The starting design, an 87-residue minibinder, sat against the sporulation protein YqfC of Sulfobacillus thermosulfidooxidans with its first strand paired to the edge of a target sheet.

Target sequence: MKRGKNLTRVAQWLEIPPEVLVNVPRIEVVGHLQFRVENHRGLQKYGPEHIVLRLAEGYLVVRGKDLVIGWIDRGEILVTGQVHSLVFQEGQR

Starting binder: GKESLYHIRFRLSVKDKKGKLHTVIIDVLYSSKKKKAIVDVSADDLDDDDIKKLAKKLEKALNEQVKKEGAIDIVKIFEIVMEFFSQ

All structures and changes in binding described here were computed, and none was measured.

Binder His7, Arg9 and Arg11 made backbone hydrogen bonds along the target from Pro25 to Gly31, and Arg11 formed a salt bridge with target Glu28. On the other face of the strand, binder Tyr6, Ile8 and Phe10 covered a hydrophobic surface that included target Ile27, Val29 and Phe88. Binder Ile72 and Ile74 bonded to the backbone of another target strand, while the binder's third strand lay along the target's N-terminal segment.

Round 1 put lysine in place of binder Leu12, which lay against target Gly31, and aspartate in place of Ile72, whose backbone bonded to target Leu86. Predicted affinity fell sharply, and the starting sequence remained the working design. The binder shifted, the new residues only grazed the target, and binder Ile8 and Tyr30 lost target Phe88. Charges at the rim of a hydrophobic interface may have been costly, though neither was tested alone.

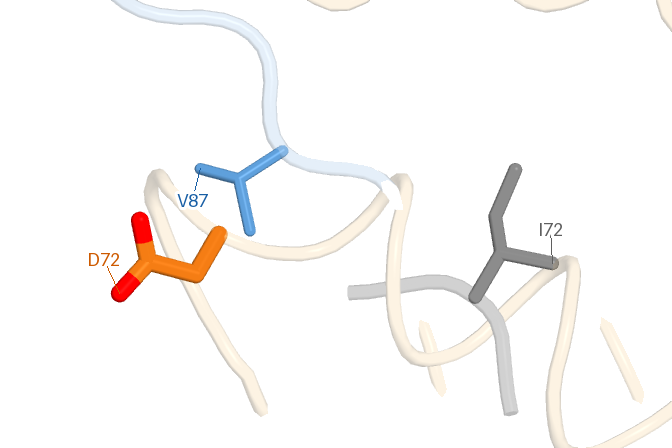
Aspartate (orange) in place of binder Ile72 (gray) near target Val87 (blue), with the old binder laid onto the new pose. Here and below, any dashes link polar atoms that lie close in one sampled model; a bond that most other predictions lack is treated as absent in the text.

Round 2 tried phenylalanine in place of Leu5, which brushed target Val24 and Pro25, and glutamate in place of Leu29, which touched target Leu7. The pair underperformed in silico and was dropped. Phe5 reached target Ile16 and Glu29 met target Trp13, while binder His7 and Asp40 lost hydrogen bonds. A carboxylate probably suited the target's hydrophobic helix poorly, although the phenylalanine could also have contributed.

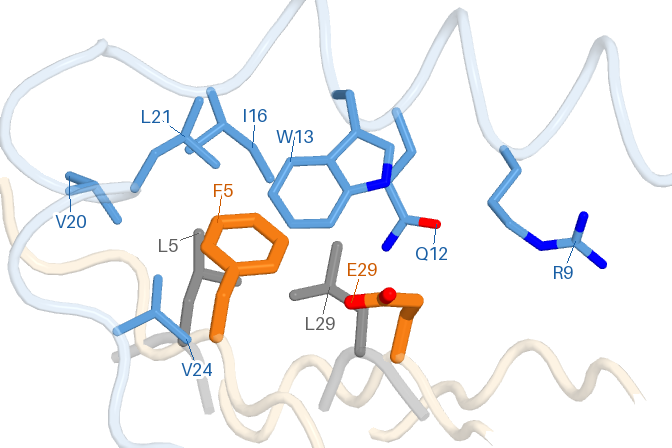
Phenylalanine and glutamate in place of binder Leu5 and Leu29, with target residues including Trp13, Ile16, Leu21 and Val24.

In round 3, tyrosine stood in place of His7, whose side chain had hydrogen-bonded to target Arg26, and leucine in place of Ile38, which had no lasting contact. The substitutions were predicted to stabilize the complex, and both entered the working design. Tyr7 gave up that hydrogen bond but kept the strand pairing and lay against target Arg26 and Leu7. Leu38 met target Val10 and Leu14. Wider burial of the hydrophobic helix was a plausible source of the gain.

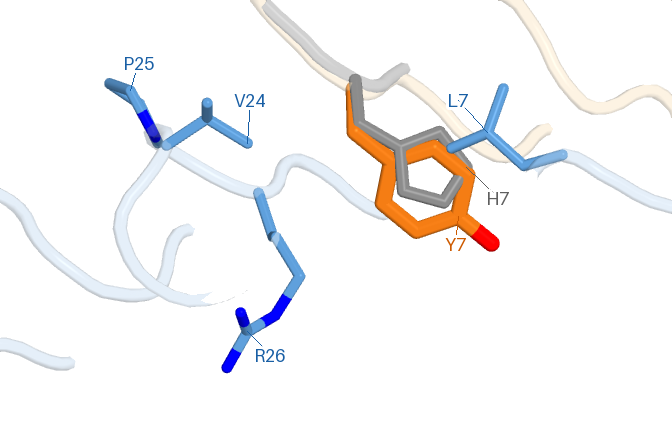
Tyrosine in place of binder His7, beside target Leu7, Val24, Pro25 and Arg26.

Round 4 set isoleucine in place of Asp44, a loop residue then resting against target Met1. Predicted affinity hardly moved, so aspartate stayed. Ile44 found no regular partner, and binder Thr23 and Ile25 also let go of target Met1, suggesting that the target's extreme N-terminus contributed little.

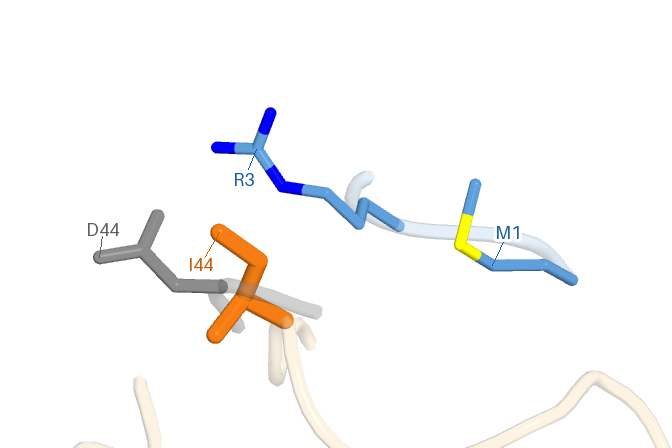
Isoleucine in place of binder Asp44, with target Met1 and Arg3.

Round 5 combined proline in place of Ala43 with aspartate in place of both Leu46 and Ile72. Ala43 had grazed target Met1, Leu46 had no persistent contact by then, and Ile72 bonded to target Leu86 and touched Phe88. The variant underperformed badly in silico and was discarded. It could not be placed reliably on the target, so no contacts explained the loss. Proline may have distorted the third strand, and Asp72 had now appeared in two large losses, though never alone.

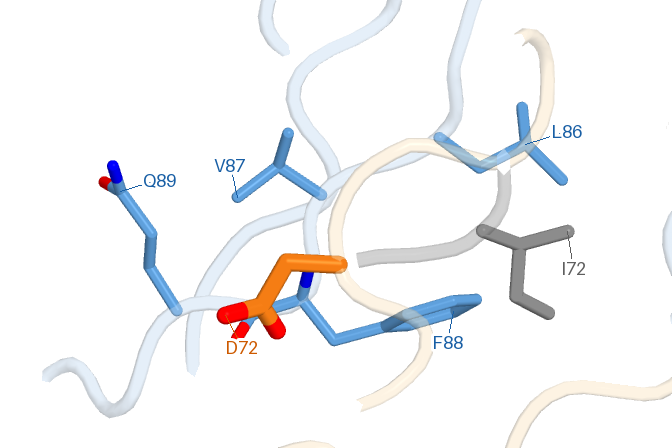
Aspartate in place of binder Ile72, with the variant laid onto the earlier pose near target Leu86, Val87 and Phe88.

Round 6 tested alanine in place of Ile74, which sat in the binder's second helix against target Val29 and the stretch from Val83 to Leu86. Predicted affinity rose, and alanine was carried forward. Ala74 kept the backbone bond to target His84 but touched only that residue and Val83. Since a smaller footprint did better, the isoleucine may have crowded a site where the two backbones came close.

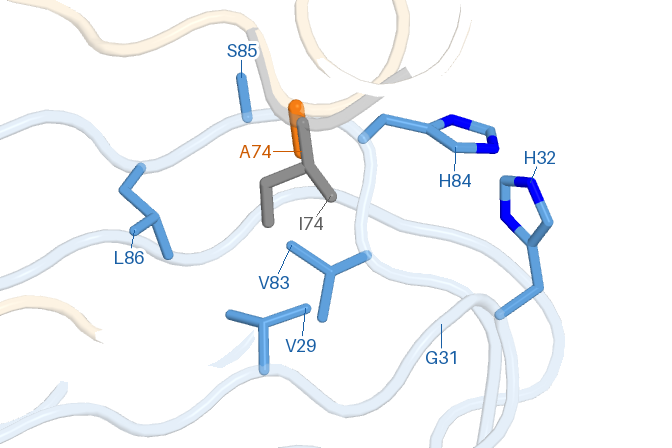
Alanine in place of binder Ile74, among target residues including Val29, Val83, His84 and Leu86.

Round 7 put asparagine in place of Lys2, which only skimmed target Glu57. The variant performed about equally in silico and was not kept. Asn2 made similarly faint contact with target Val20, as might be expected of a loose chain end.

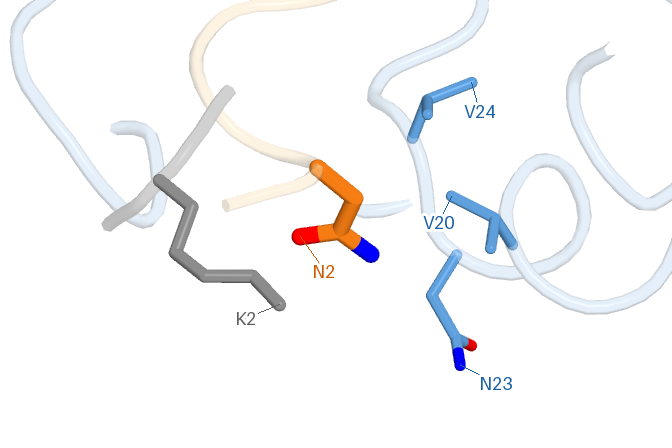
Asparagine in place of binder Lys2 near target Val20, Asn23 and Val24, with the old binder laid onto the new pose.

Round 8 brought threonine in place of Leu12, serine in place of Ala61 and phenylalanine in place of Gly70. Leu12 had by then only brushed target Gly31, Ala61 had no regular partner, and Gly70 lightly touched target Leu86 to Phe88. Together they outperformed the working design in silico, and all were adopted. None made firm contact, but binder Leu38 regained target Val10 and Phe78 reached target Val29, while contacts with target Val30 and Val87 lapsed. The benefit may have been indirect and could not be assigned to one substitution.

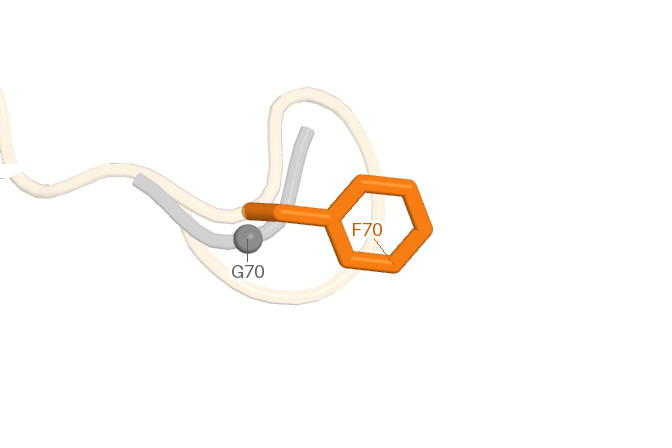
Phenylalanine in place of binder Gly70, with no target residue near enough to be drawn.

Round 9 restored isoleucine in place of Leu38, which lay against target Val10 and Trp13. Predicted affinity held level, and leucine remained. Ile38 kept both partners and added target Leu14. Either isomer seemed to serve, which hinted that Tyr7 had mattered more in round 3, although the surrounding sequence had since changed.

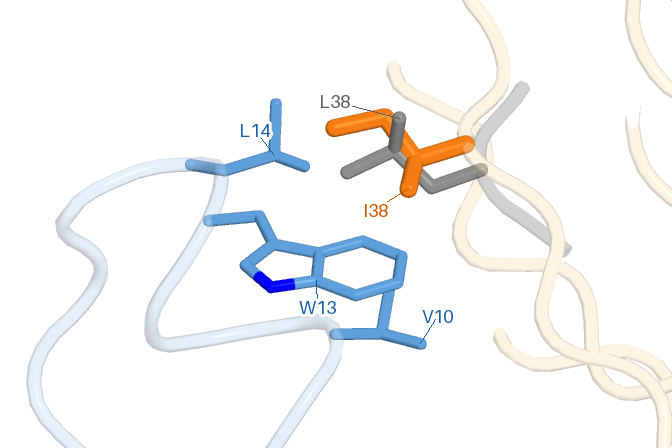
Isoleucine in place of binder Leu38, beside target Val10, Trp13 and Leu14.

Round 10 introduced isoleucine in place of Leu5, phenylalanine in place of Ile8 and glutamine in place of Leu46. Leu5 had touched target Ile16, Ile8 nestled among target Ile27, Leu86 and Phe88, and Leu46 had no lasting partner. The set was predicted to destabilize the complex greatly and was rejected. No dependable bound arrangement emerged. An aromatic ring might have overfilled the space at position 8, but position 46 had also turned polar in round 5, so the cause remained open.

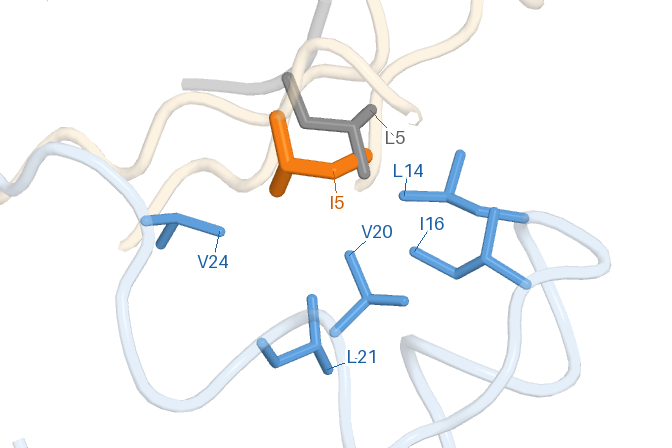
Isoleucine in place of binder Leu5, with target Leu14, Ile16, Val20, Leu21 and Val24.

In round 11, isoleucine went in place of Ser42, which had no regular contact, and methionine in place of Phe70, which grazed target Val87 and Phe88. No appreciable change in stability was predicted, and neither was retained. Ile42 touched target Arg3 and Met70 made a backbone bond to target Phe88. These gains may have been offset as binder Tyr7 lost target Leu7 and binder Phe78 lost target His32.

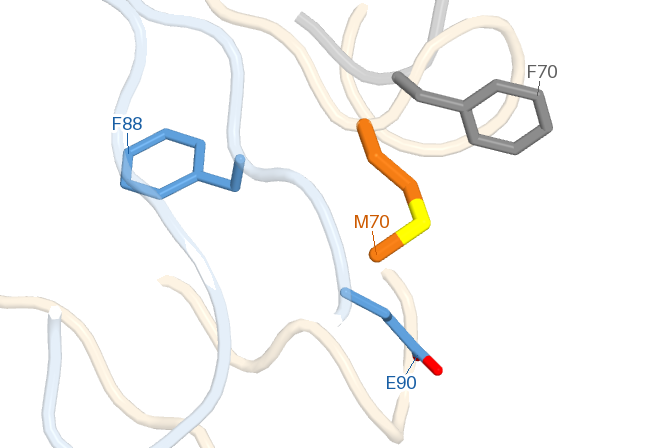
Methionine in place of binder Phe70, near target Phe88 and Glu90.

Round 12 put tyrosine in place of both Lys33 and Ala43, neither of which consistently touched the target. The variant matched the working design in silico and was set aside. Neither ring found a partner, which probably explained the indifference.

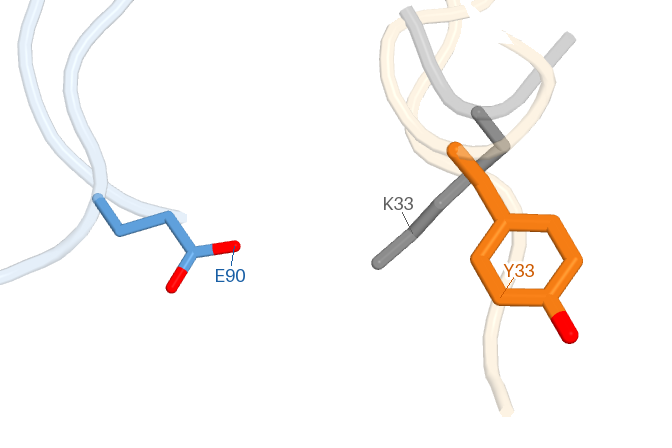
Tyrosine in place of binder Lys33, with target Glu90.

Round 13 tried asparagine in place of Asp45, a loop residue without a target partner, and valine in place of Ala74, which touched target Val83 and bonded to His84. Predicted affinity was essentially unchanged, and the working design stood. Val74 kept the backbone bond and spread across target Val83 to Leu86 without evident benefit. The site apparently had room for valine, even if the larger isoleucine had fitted less well.

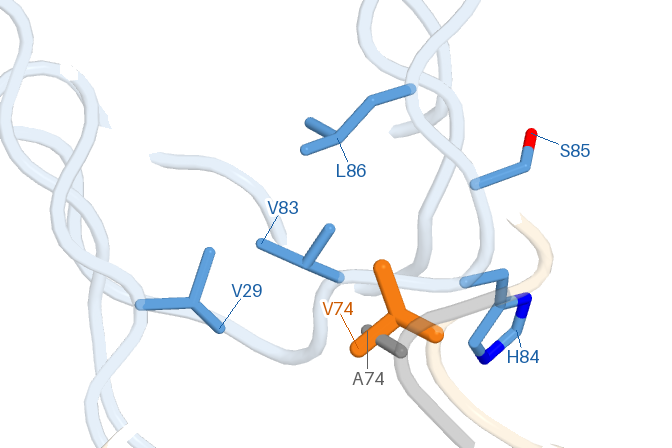
Valine in place of binder Ala74, beside target Val29 and Val83 to Leu86.

Round 14 set histidine in place of both Phe10 and Tyr30, and lysine in place of Asp40. The two aromatics had covered target Val29 and Phe88, respectively, while Asp40 skimmed target Asn6. Predicted affinity dropped steeply, and the substitutions were abandoned. In a shifted pose, His10 still touched target Val29 and bonded to the Gly31 backbone, Lys40 met target Trp13, and His30 lost contact. Binder Ile8, Leu38 and Phe78 all shed hydrophobic contacts. The more polar side chains likely eroded packing that a new hydrogen bond could not replace, though their shares were unresolved.

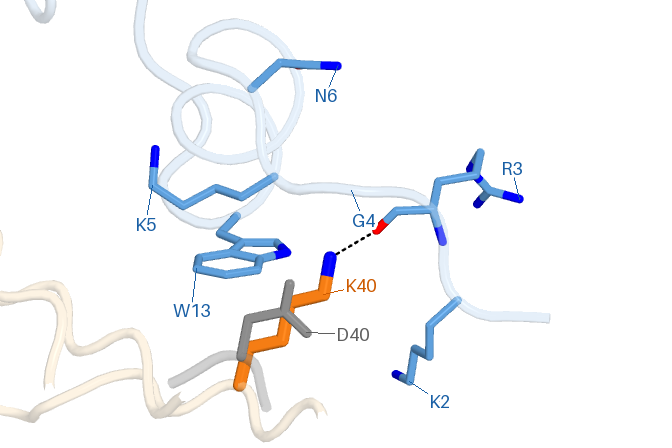
Lysine in place of binder Asp40, with target Lys2 to Asn6 and Trp13.

Round 15 tested leucine in place of Ile8, which sat among target Ile27, Leu86 and Phe88, and isoleucine in place of Ala43, which had no regular partner. The outcome was neutral in silico, and neither was adopted. Leu8 kept the same neighbours, and Ile43 just reached target Lys2. The hydrophobic site seemed to accept another aliphatic side chain of equal size.

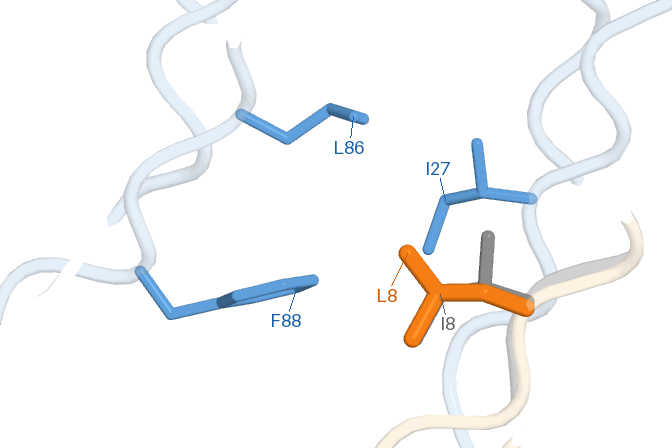
Leucine in place of binder Ile8, among target Ile27, Leu86 and Phe88.

Round 16 put asparagine in place of binder Arg9 and leucine in place of Phe78. Arg9 had lain against target Glu28, near the like-charged target Arg3, and Phe78 had spanned target Val29, Gly31 and His32. The pair was predicted to destabilize the complex and was not kept. Asn9 preserved the strand pairing and the Glu28 contact, but Leu78 reached only target His32. Lost aromatic coverage, or lost positive charge beside target Glu28, may have outweighed any relief from repulsion.

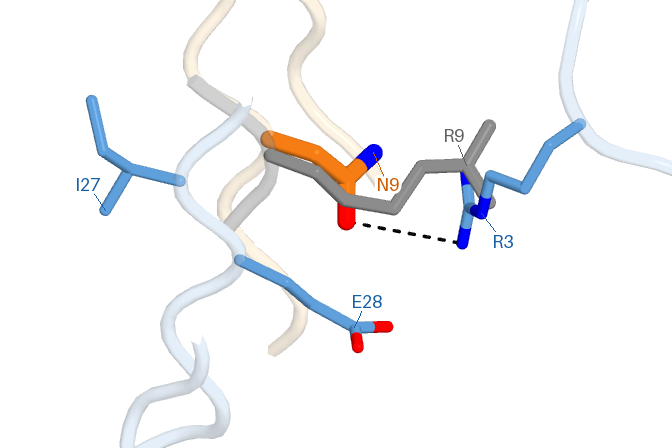
Asparagine in place of binder Arg9, near target Arg3, Ile27 and Glu28.

The best design overall was the one from round 8, carrying Tyr7, Thr12, Leu38, Ser61, Phe70 and Ala74. It far outperformed the starting design in silico, and its interface was modelled with confidence.

Final binder: GKESLYYIRFRTSVKDKKGKLHTVIIDVLYSSKKKKALVDVSADDLDDDDIKKLAKKLEKSLNEQVKKEFAIDAVKIFEIVMEFFSQ

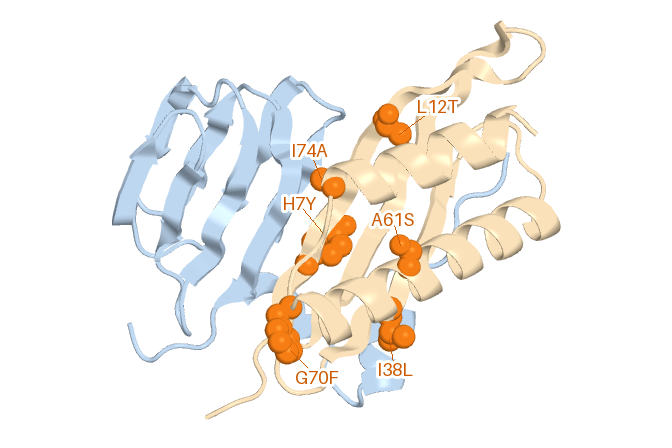
The whole final complex, with the target in pale blue, the binder in pale orange and the side chains that differ from the start as orange spheres.

For this target, the predictions favored a binder held by backbone pairing at two sites: binder positions 7, 9 and 11 along target Pro25 to Gly31, and positions 72 and 74 against target Leu86 and His84. On the first strand they favored tyrosine at 7, isoleucine or leucine at 8, and retained arginines beside target Glu28. The preferred designs also kept aromatics at binder positions 6, 10, 30 and 78 over the surface around target Val29 and Phe88, aliphatic residues at 29 and 38 against the target's helix, and a small side chain, alanine or valine, at 74.

Added contacts with the target's N-terminal tail brought little predicted benefit. The substitutions to avoid, each implicated only in combination, were chiefly charges at binder positions 12, 29 and 72, phenylalanine at 8, histidines at 10 and 30, lysine at 40, proline at 43, polar residues at 46, and shorter side chains at 9 and 78.